# Tuning a nanobody against a bacterial HNH endonuclease

A valine on a strand of this bacterial HNH endonuclease offers a nonpolar foothold right beside a run of acidic residues. A nanobody covering this site meets both kinds of chemistry.

Target sequence: MAITRERAERIARAHACVRCQEYSYKKLTVRPAEASIRHELHVAWSARLVCGVCGTHQELGIDDEGDIVYVG

Starting nanobody: QVQLVESGGGMVQPGGSLRLSCAASGFTIYYNLMSWVRRAPGKGPEWVSYINPFSGKTIYADSVKGRFTISRDNAKNTLYLQMNSLKPEDTALYYCARVMFSGGKMSSYWGQGTQVTVSS

This is the structural model for those sequences.
């Protein structure tokens, strides 16, 4: 059973910013992963984050079991 | 500068084994989604396996499950593919790949590849 968008959002929000290690995000958007990424790499959700402390933009790929697969 | 150098390919009989290596430089494989990709004669690329840099979870194409094992040695910055029970249909140019994501788009950087030929 694939995880929900809401759970993917909670996983993304718990991720520390790659640059400053803070957890405060001023923008966080979760969307279904693109078909090619989903099919080939089993990534279900794409989360885009903007850090509220340092402004760094990040993307997380999250699979159907809730594991982060990549950080971009 | 980023480099990926594959080695360990060769000619082997059906049922044989090979171990591919990929020496990475210019970045650490520890934080990166690494993958093996192959291109058989007359066919497009096929993603063979990848290893999650965070959990260590591995995923394999159905055609190689149970026969191939991806692994890595972070201290040596090297990715491996152990290939057992090789079949003629495994014949291909095998590439080590670093998978990157930017602006919502997947891209990949490949090495030069190492040839694997499985035939009687």
């Amino acid at each position: 059973m694939a995880i929900t968008r809401e759970r993917a959002e909670r996983i993304a929000r718990a991720h520390a910013c790659v640059r400053c290690q803070e957890y405060s995000y001023k923008k966080l958007t979760v969307r279904p992963a693109e078909a090619s990424i989903r099919h080939e790499l089993h990534v279900a959700w794409s989360a885009r984050l903007v850090c509220g402390v340092c402004g760094t933009h990040q993307e997380l790929g999250i699979d159907d079991e809730g594991d982060i697969v990549y950080v971009g | 500068q980023v480099q990926l150098v594959e080695s360990g390919g060769g000619m082997v009989q059906p049922g044989g084994s090979l171990r591919l290596s990929c020496a990475a430089s210019g970045f650490t494989i520890y934080y990166n989604l690494m993958s093996w990709v192959r291109r058989a004669p007359g066919k497009g690329p096929e993603w063979v396996s990848y290893i999650n840099p965070f959990s260590g979870k591995t995923i394999y194409a159905d055609s190689v499950k149970g026969r191939f094992t991806i692994s890595r040695d972070n201290a040596k910055n090297t990715l491996y593919l152990q290939m057992n029970s090789l079949k003629p249909e495994d014949t291909a140019l095998y590439y080590c790949a670093r998978v990157m994501f930017s602006g919502g788009k997947m891209s990949s950087y490949w090495g030069q590849g190492t040839q694997v030929t499985v035939s009687s």

All structures and outcomes here are computed, and none has been checked by experiment. Residues are numbered sequentially along each chain, without an antibody scheme. Each mutant is made from, and compared with, the best nanobody so far, called the template.

## N52Y/S102E

Asn52 in CDR2 hydrogen-bonds to the backbone of target Ile68, while Ser102 in CDR3 has no lasting contact. What do tyrosine and glutamate do here?

Prediction: The pair is strongly beneficial and enters the template. Tyr52 hydrogen-bonds to target Asp63 and lies against Asp63, Asp67 and Val69. Since Glu102 finds no partner, the ring is the likelier cause, though neither mutation is tested alone.

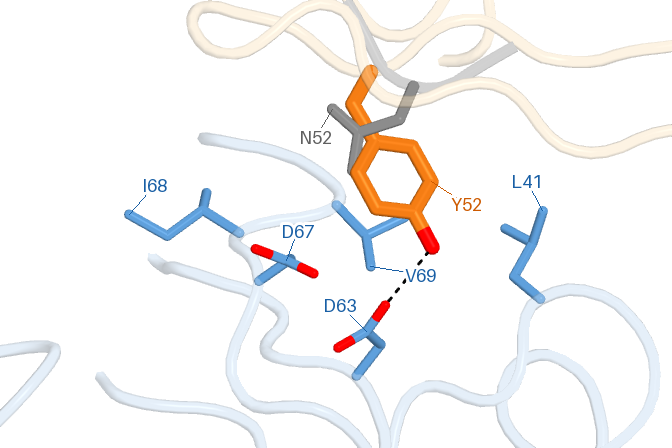
N52Y near target Asp63, Asp67 and Val69, with the old side chain gray, the new one orange and target residues blue. Here and below, any dashes link polar atoms that lie close in one sampled model; some don't hold up in repeat predictions, and the text doesn't count them.

## Y52N/M106D

What if Tyr52, bonded to target Asp63, reverts to asparagine while CDR3's Met106, which grazes target Glu40 and Leu41, becomes aspartate?

Prediction: Binding weakens sharply. No reliable model of the complex emerges, so contacts cannot explain the loss.

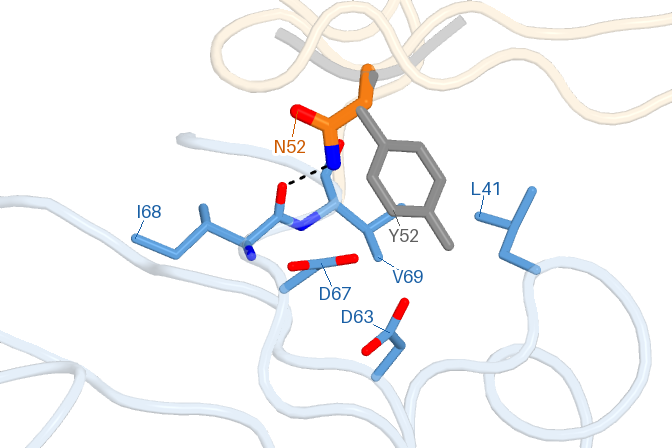
Y52N near target Asp63, Ile68 and Val69.

## Y50T/G103R

Tyr50 in CDR2 rests on the target helix at Glu40 and Leu41, hydrogen-bonding to Glu40. Gly103 in CDR3 skims target Arg48 and Glu59. How do threonine and arginine compare?

Prediction: This mutant is deleterious. Thr50 loses the helix, probably because it is too short, and Arg103 adds no firm contact. Binder Gly104 also loses its backbone hydrogen bond to target Glu59.

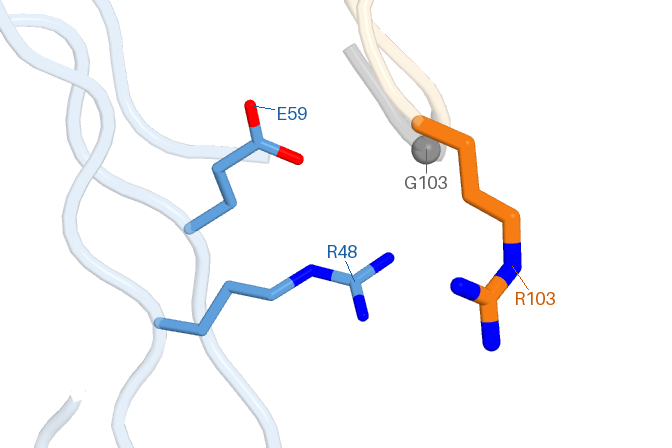
G103R beside target Arg48 and Glu59.

## Y50I/F54W

Suppose isoleucine replaces Tyr50 at the target helix, and tryptophan replaces CDR2's Phe54, which touches target His15, Ile68 and Val71. What follows?

Prediction: Much weaker binding is expected. Ile50 only brushes target Leu41, and Trp54 keeps just Val71. Both positions lose contacts, so either could be responsible.

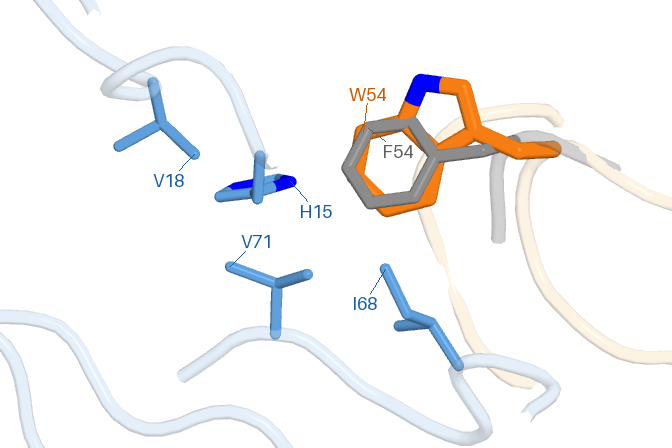
F54W among target His15, Ile68 and Val71.

## Y52T/P53A

Tyr52 covers target Asp63, Asp67 and Val69, and its neighbor Pro53 sits against target Val69 and Tyr70. What happens with threonine and alanine?

Prediction: Together they weaken binding. Thr52 retains only target Val69, while Ala53 trades proline's packing for a backbone hydrogen bond to that valine. The new bond apparently cannot replace the lost contact surface.

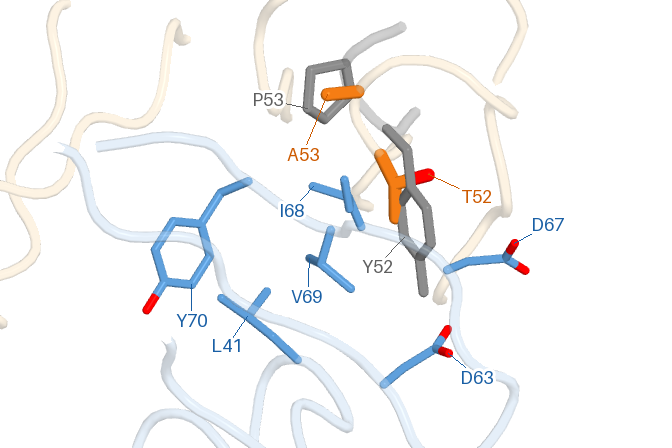
Y52T/P53A near target Asp63, Val69 and Tyr70.

## Y50K/F54Y/K57H

Lys57 in CDR2 forms salt bridges with target Asp63, Glu65 and Asp67. What if it becomes histidine, while helix-facing Tyr50 becomes lysine and Phe54, against target His15, gains a hydroxyl?

Prediction: The combination is strongly deleterious. Tyr54 keeps the same partners, but Lys50 loses target Glu40 and His57 scarcely reaches Asp67. Histidine, being mostly uncharged, is probably a poor match for the acidic cluster.

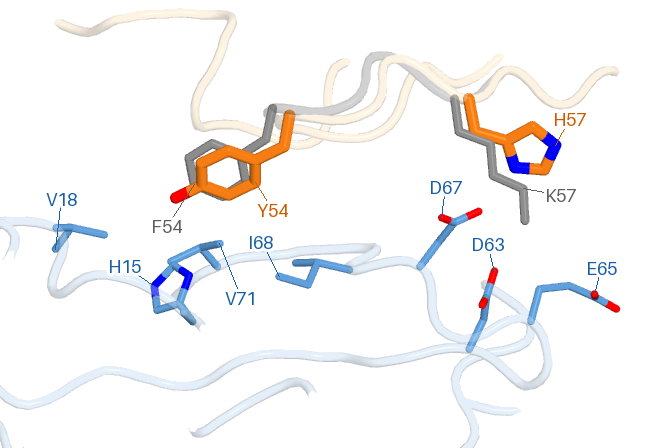
F54Y/K57H with target His15, Asp63, Glu65 and Asp67.

## Y52T/S107Y

Threonine again replaces Tyr52, the partner of target Asp63, now with tyrosine at CDR3's Ser107, which has no stable contact. How does this pairing fare?

Prediction: It is neutral, and the template stays. Thr52 touches target Val69, while Tyr107 engages nothing. The bond to Asp63 thus seems dispensable, and the Y52T/P53A loss may owe more to removing proline.

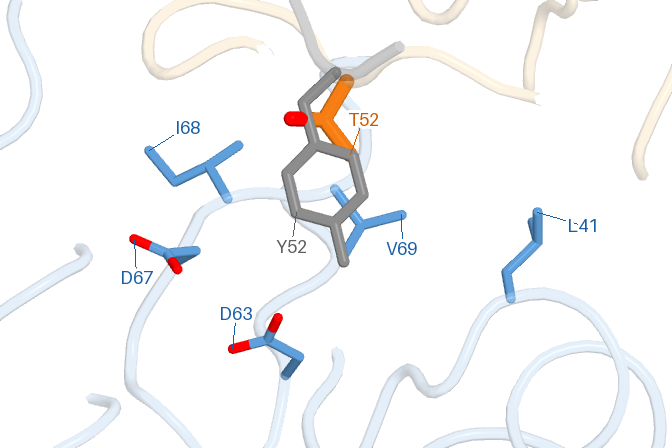
Y52T beside target Asp63, Asp67 and Val69.

## Y52K/P53I

Tyr52 borders the target's acidic cluster, and Pro53 meets target Val69 and Tyr70. What do lysine and isoleucine bring?

Prediction: Binding weakens. Lys52 bridges to target Asp63, Glu65 and Asp67, and Ile53 spreads from Ile68 to Val71, but binder Lys57 loses its bridges to Asp63 and Glu65. The lysines may be competing for the same acids.

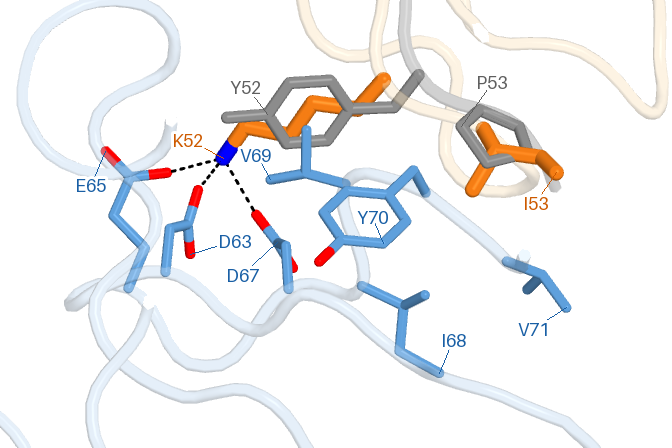
Y52K/P53I with target Asp63, Glu65, Asp67 and Val69.

## L33H/Y50K/G104D

Leu33 in CDR1 contacts target Leu41 and Val69, Tyr50 bonds to target Glu40, and Gly104's backbone bonds to target Glu59. What results from histidine, lysine and aspartate?

Prediction: The effect is strongly deleterious. The nanobody cannot be placed with confidence, leaving the cause unresolved.

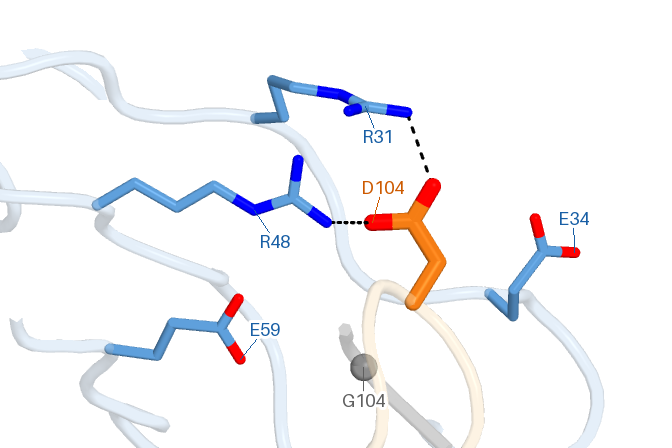
G104D near target Arg31, Glu34, Arg48 and Glu59.

## Y31Q/V99I/M106E

Tyr31 in CDR1 and Val99 in CDR3 lack stable contacts, and Met106 only skims the target helix. What changes with glutamine, isoleucine and glutamate?

Prediction: Binding strengthens greatly, and this mutant becomes the template. Glu106 forms a salt bridge with target Arg38, whereas Gln31 merely brushes target Val18 and Ile99 has no partner. The charge pair is the likeliest contributor, though it is not isolated. The earlier aspartate at 106 is shorter and comes with the loss of Tyr52, which may explain the difference.

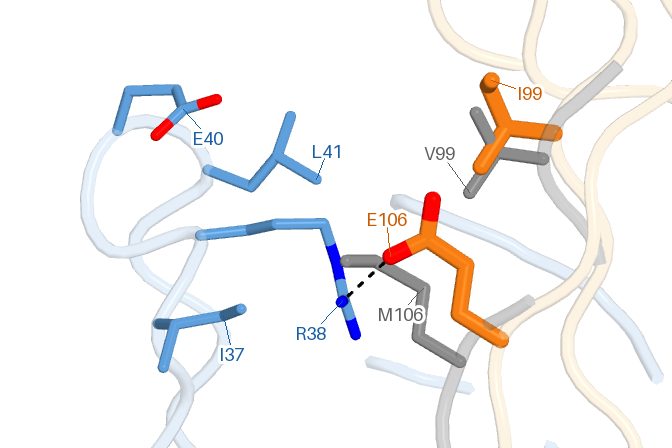
M106E and V99I with target Ile37, Arg38 and Leu41.

## Y52M/F101I/G104K

In the new template, Tyr52 still bonds to target Asp63, CDR3's Phe101 leans on target Arg38 and Tyr70, and Gly104 grazes target Glu59. How do methionine, isoleucine and lysine perform?

Prediction: The set is neutral and is not kept. Met52 holds target Val69, Ile101 holds Tyr70, and Lys104 gains a salt bridge to Glu34. Gains and losses may cancel.

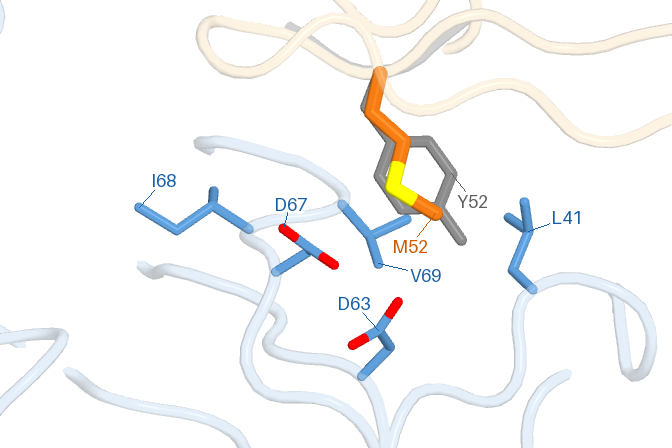
Y52M beside target Asp63, Asp67 and Val69.

## Y52R/E106M

What if arginine replaces Tyr52 beside the target's acids, while Glu106, paired with target Arg38, returns to methionine?

Prediction: A large loss in binding follows. Arg52 bridges to target Asp63 and Asp67, but Met106 exchanges the Arg38 bridge for contact with Leu41. Binder Tyr50 also stops resting on target Glu40. Both mutations may contribute.

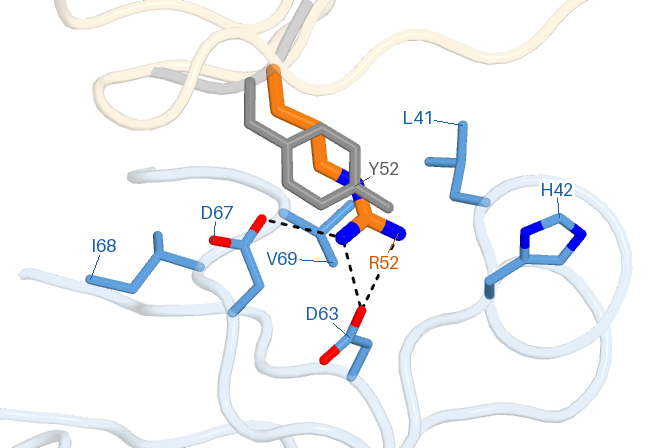
Y52R near target Asp63, Asp67 and Val69.

## P53I/F54W

Pro53 touches target Val69 and Tyr70, and Phe54 touches target His15 and Val71. What is the effect of the larger isoleucine and tryptophan?

Prediction: They are strongly deleterious. Both reach more of the target, and Ile53 adds a backbone hydrogen bond to Val69, yet binder Glu106 loses target Arg38. Extra bulk in CDR2 may shift the nanobody at the expense of CDR3.

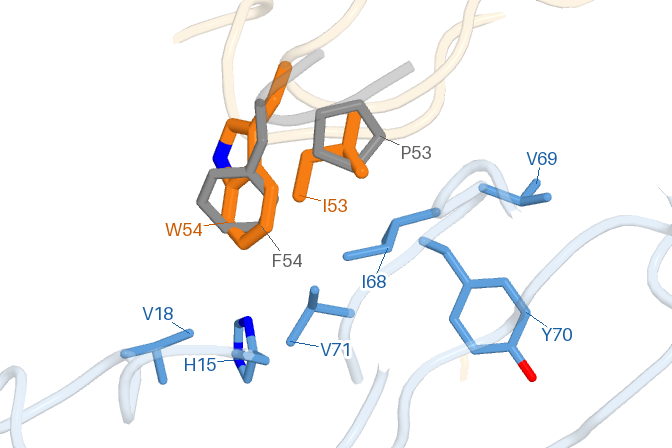
P53I/F54W against target His15, Val18, Val69 and Val71.

## Q31L/K105H/E106L

Gln31 grazes target Val18, CDR3's Lys105 has no regular partner, and Glu106 pairs with target Arg38. What do leucine, histidine and leucine do in their places?

Prediction: This mutant weakens binding markedly. Leu106 settles on target Ile37 and Leu41, Leu31 and His105 offer little or no contact, and binder Tyr50 loses target Glu40. Nonpolar contact at 106 again seems a poor substitute for the salt bridge.

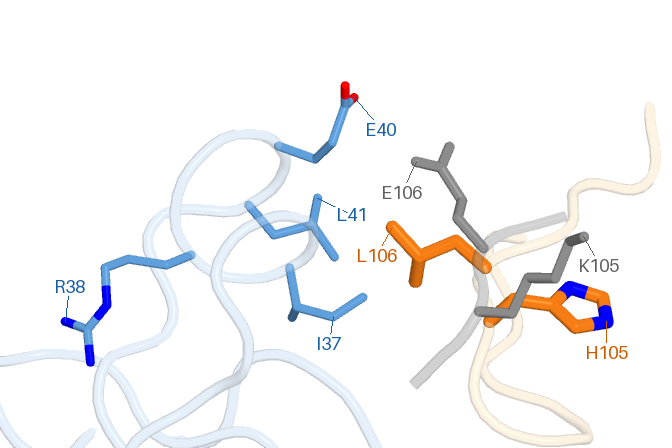
E106L and K105H with target Ile37, Arg38 and Leu41.

## Q31G/Y52T

Gln31 lightly touches target Val18, while Tyr52 engages target Asp63, Asp67 and Val69. What if they shrink to glycine and threonine?

Prediction: Binding is essentially unchanged, so the template stands. Thr52 keeps target Val69, and the binder's framework Trp47 gains a hydrogen bond to target Glu40. Small adjustments elsewhere may offset the missing ring.

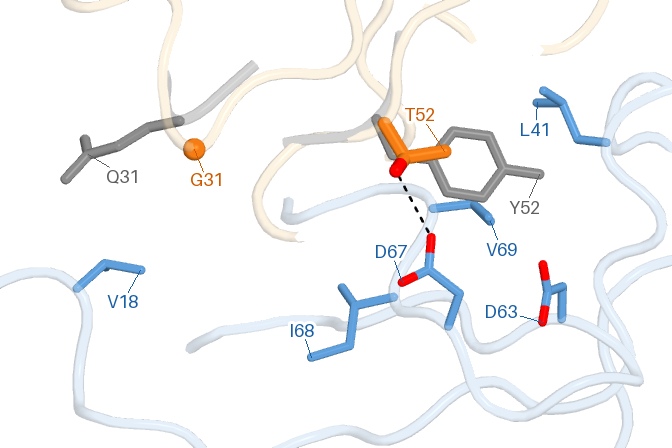
Q31G/Y52T with target Val18, Asp63 and Val69.

## Y52R/I99V

With Glu106 left in place, arginine replaces Tyr52 at target Asp63, and the noncontacting Ile99 reverts to valine. How does binding respond?

Prediction: The pair is strongly deleterious. Arg52 bridges to target Asp63 and Asp67, while binder Lys57 loses Asp63 and binder Tyr50 no longer lies against target Glu40. A positive charge at 52 probably disturbs its neighbors, although an indirect role for position 99 remains possible.

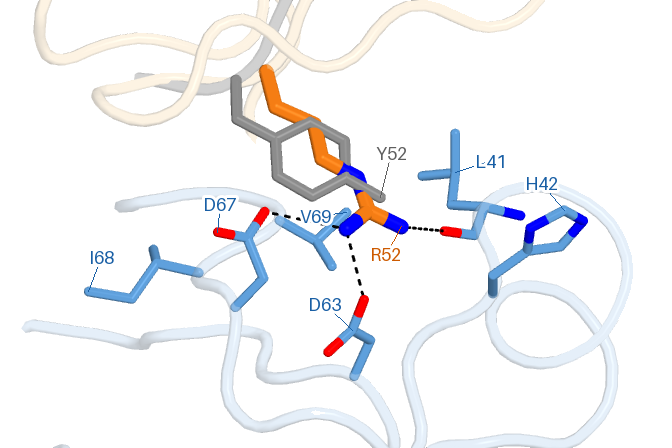
Y52R with target Leu41, Asp63 and Asp67.

## What this target wants from a binder

The best design carries Y31Q/N52Y/V99I/S102E/M106E. It is predicted to bind far better than the starting nanobody, with a confidently modelled interface.

Final sequence: QVQLVESGGGMVQPGGSLRLSCAASGFTIYQNLMSWVRRAPGKGPEWVSYIYPFSGKTIYADSVKGRFTISRDNAKNTLYLQMNSLKPEDTALYYCARIMFEGGKESSYWGQGTQVTVSS

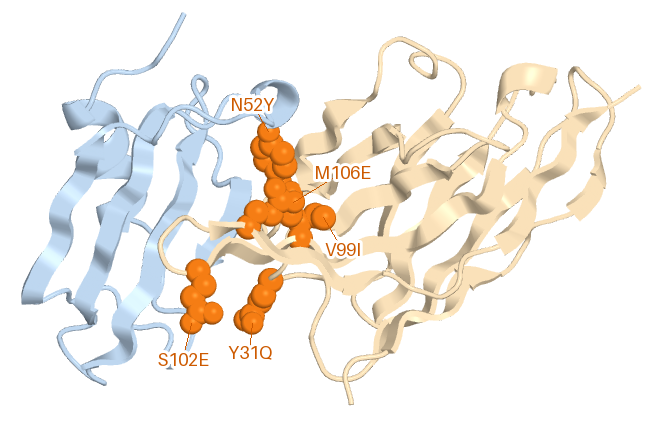
The final complex, with the target pale blue, the binder pale orange and side chains that differ from the start as orange spheres.

The predictions favor a nonpolar center with complementary charges around it. Binder Leu33, Pro53, Phe54 and Phe101 together cover the target strand from Val69 to Val71, while binder Tyr50 supplies a ring and a hydrogen bond at the target helix. Lys57 provides a positive charge for target Asp63, Glu65 and Asp67, and Glu106 a negative one for target Arg38. Position 52 favors an uncharged side chain that reaches target Val69: tyrosine, with threonine or methionine tolerated in some combinations.

The predictions disfavor replacing Tyr50, Pro53 or Lys57, placing a positive charge at 52, enlarging Phe54 to tryptophan, or making 106 nonpolar. Each of these preferences is inferred from combined mutations. Across them, added contacts tend not to improve predicted binding when they displace an existing salt bridge.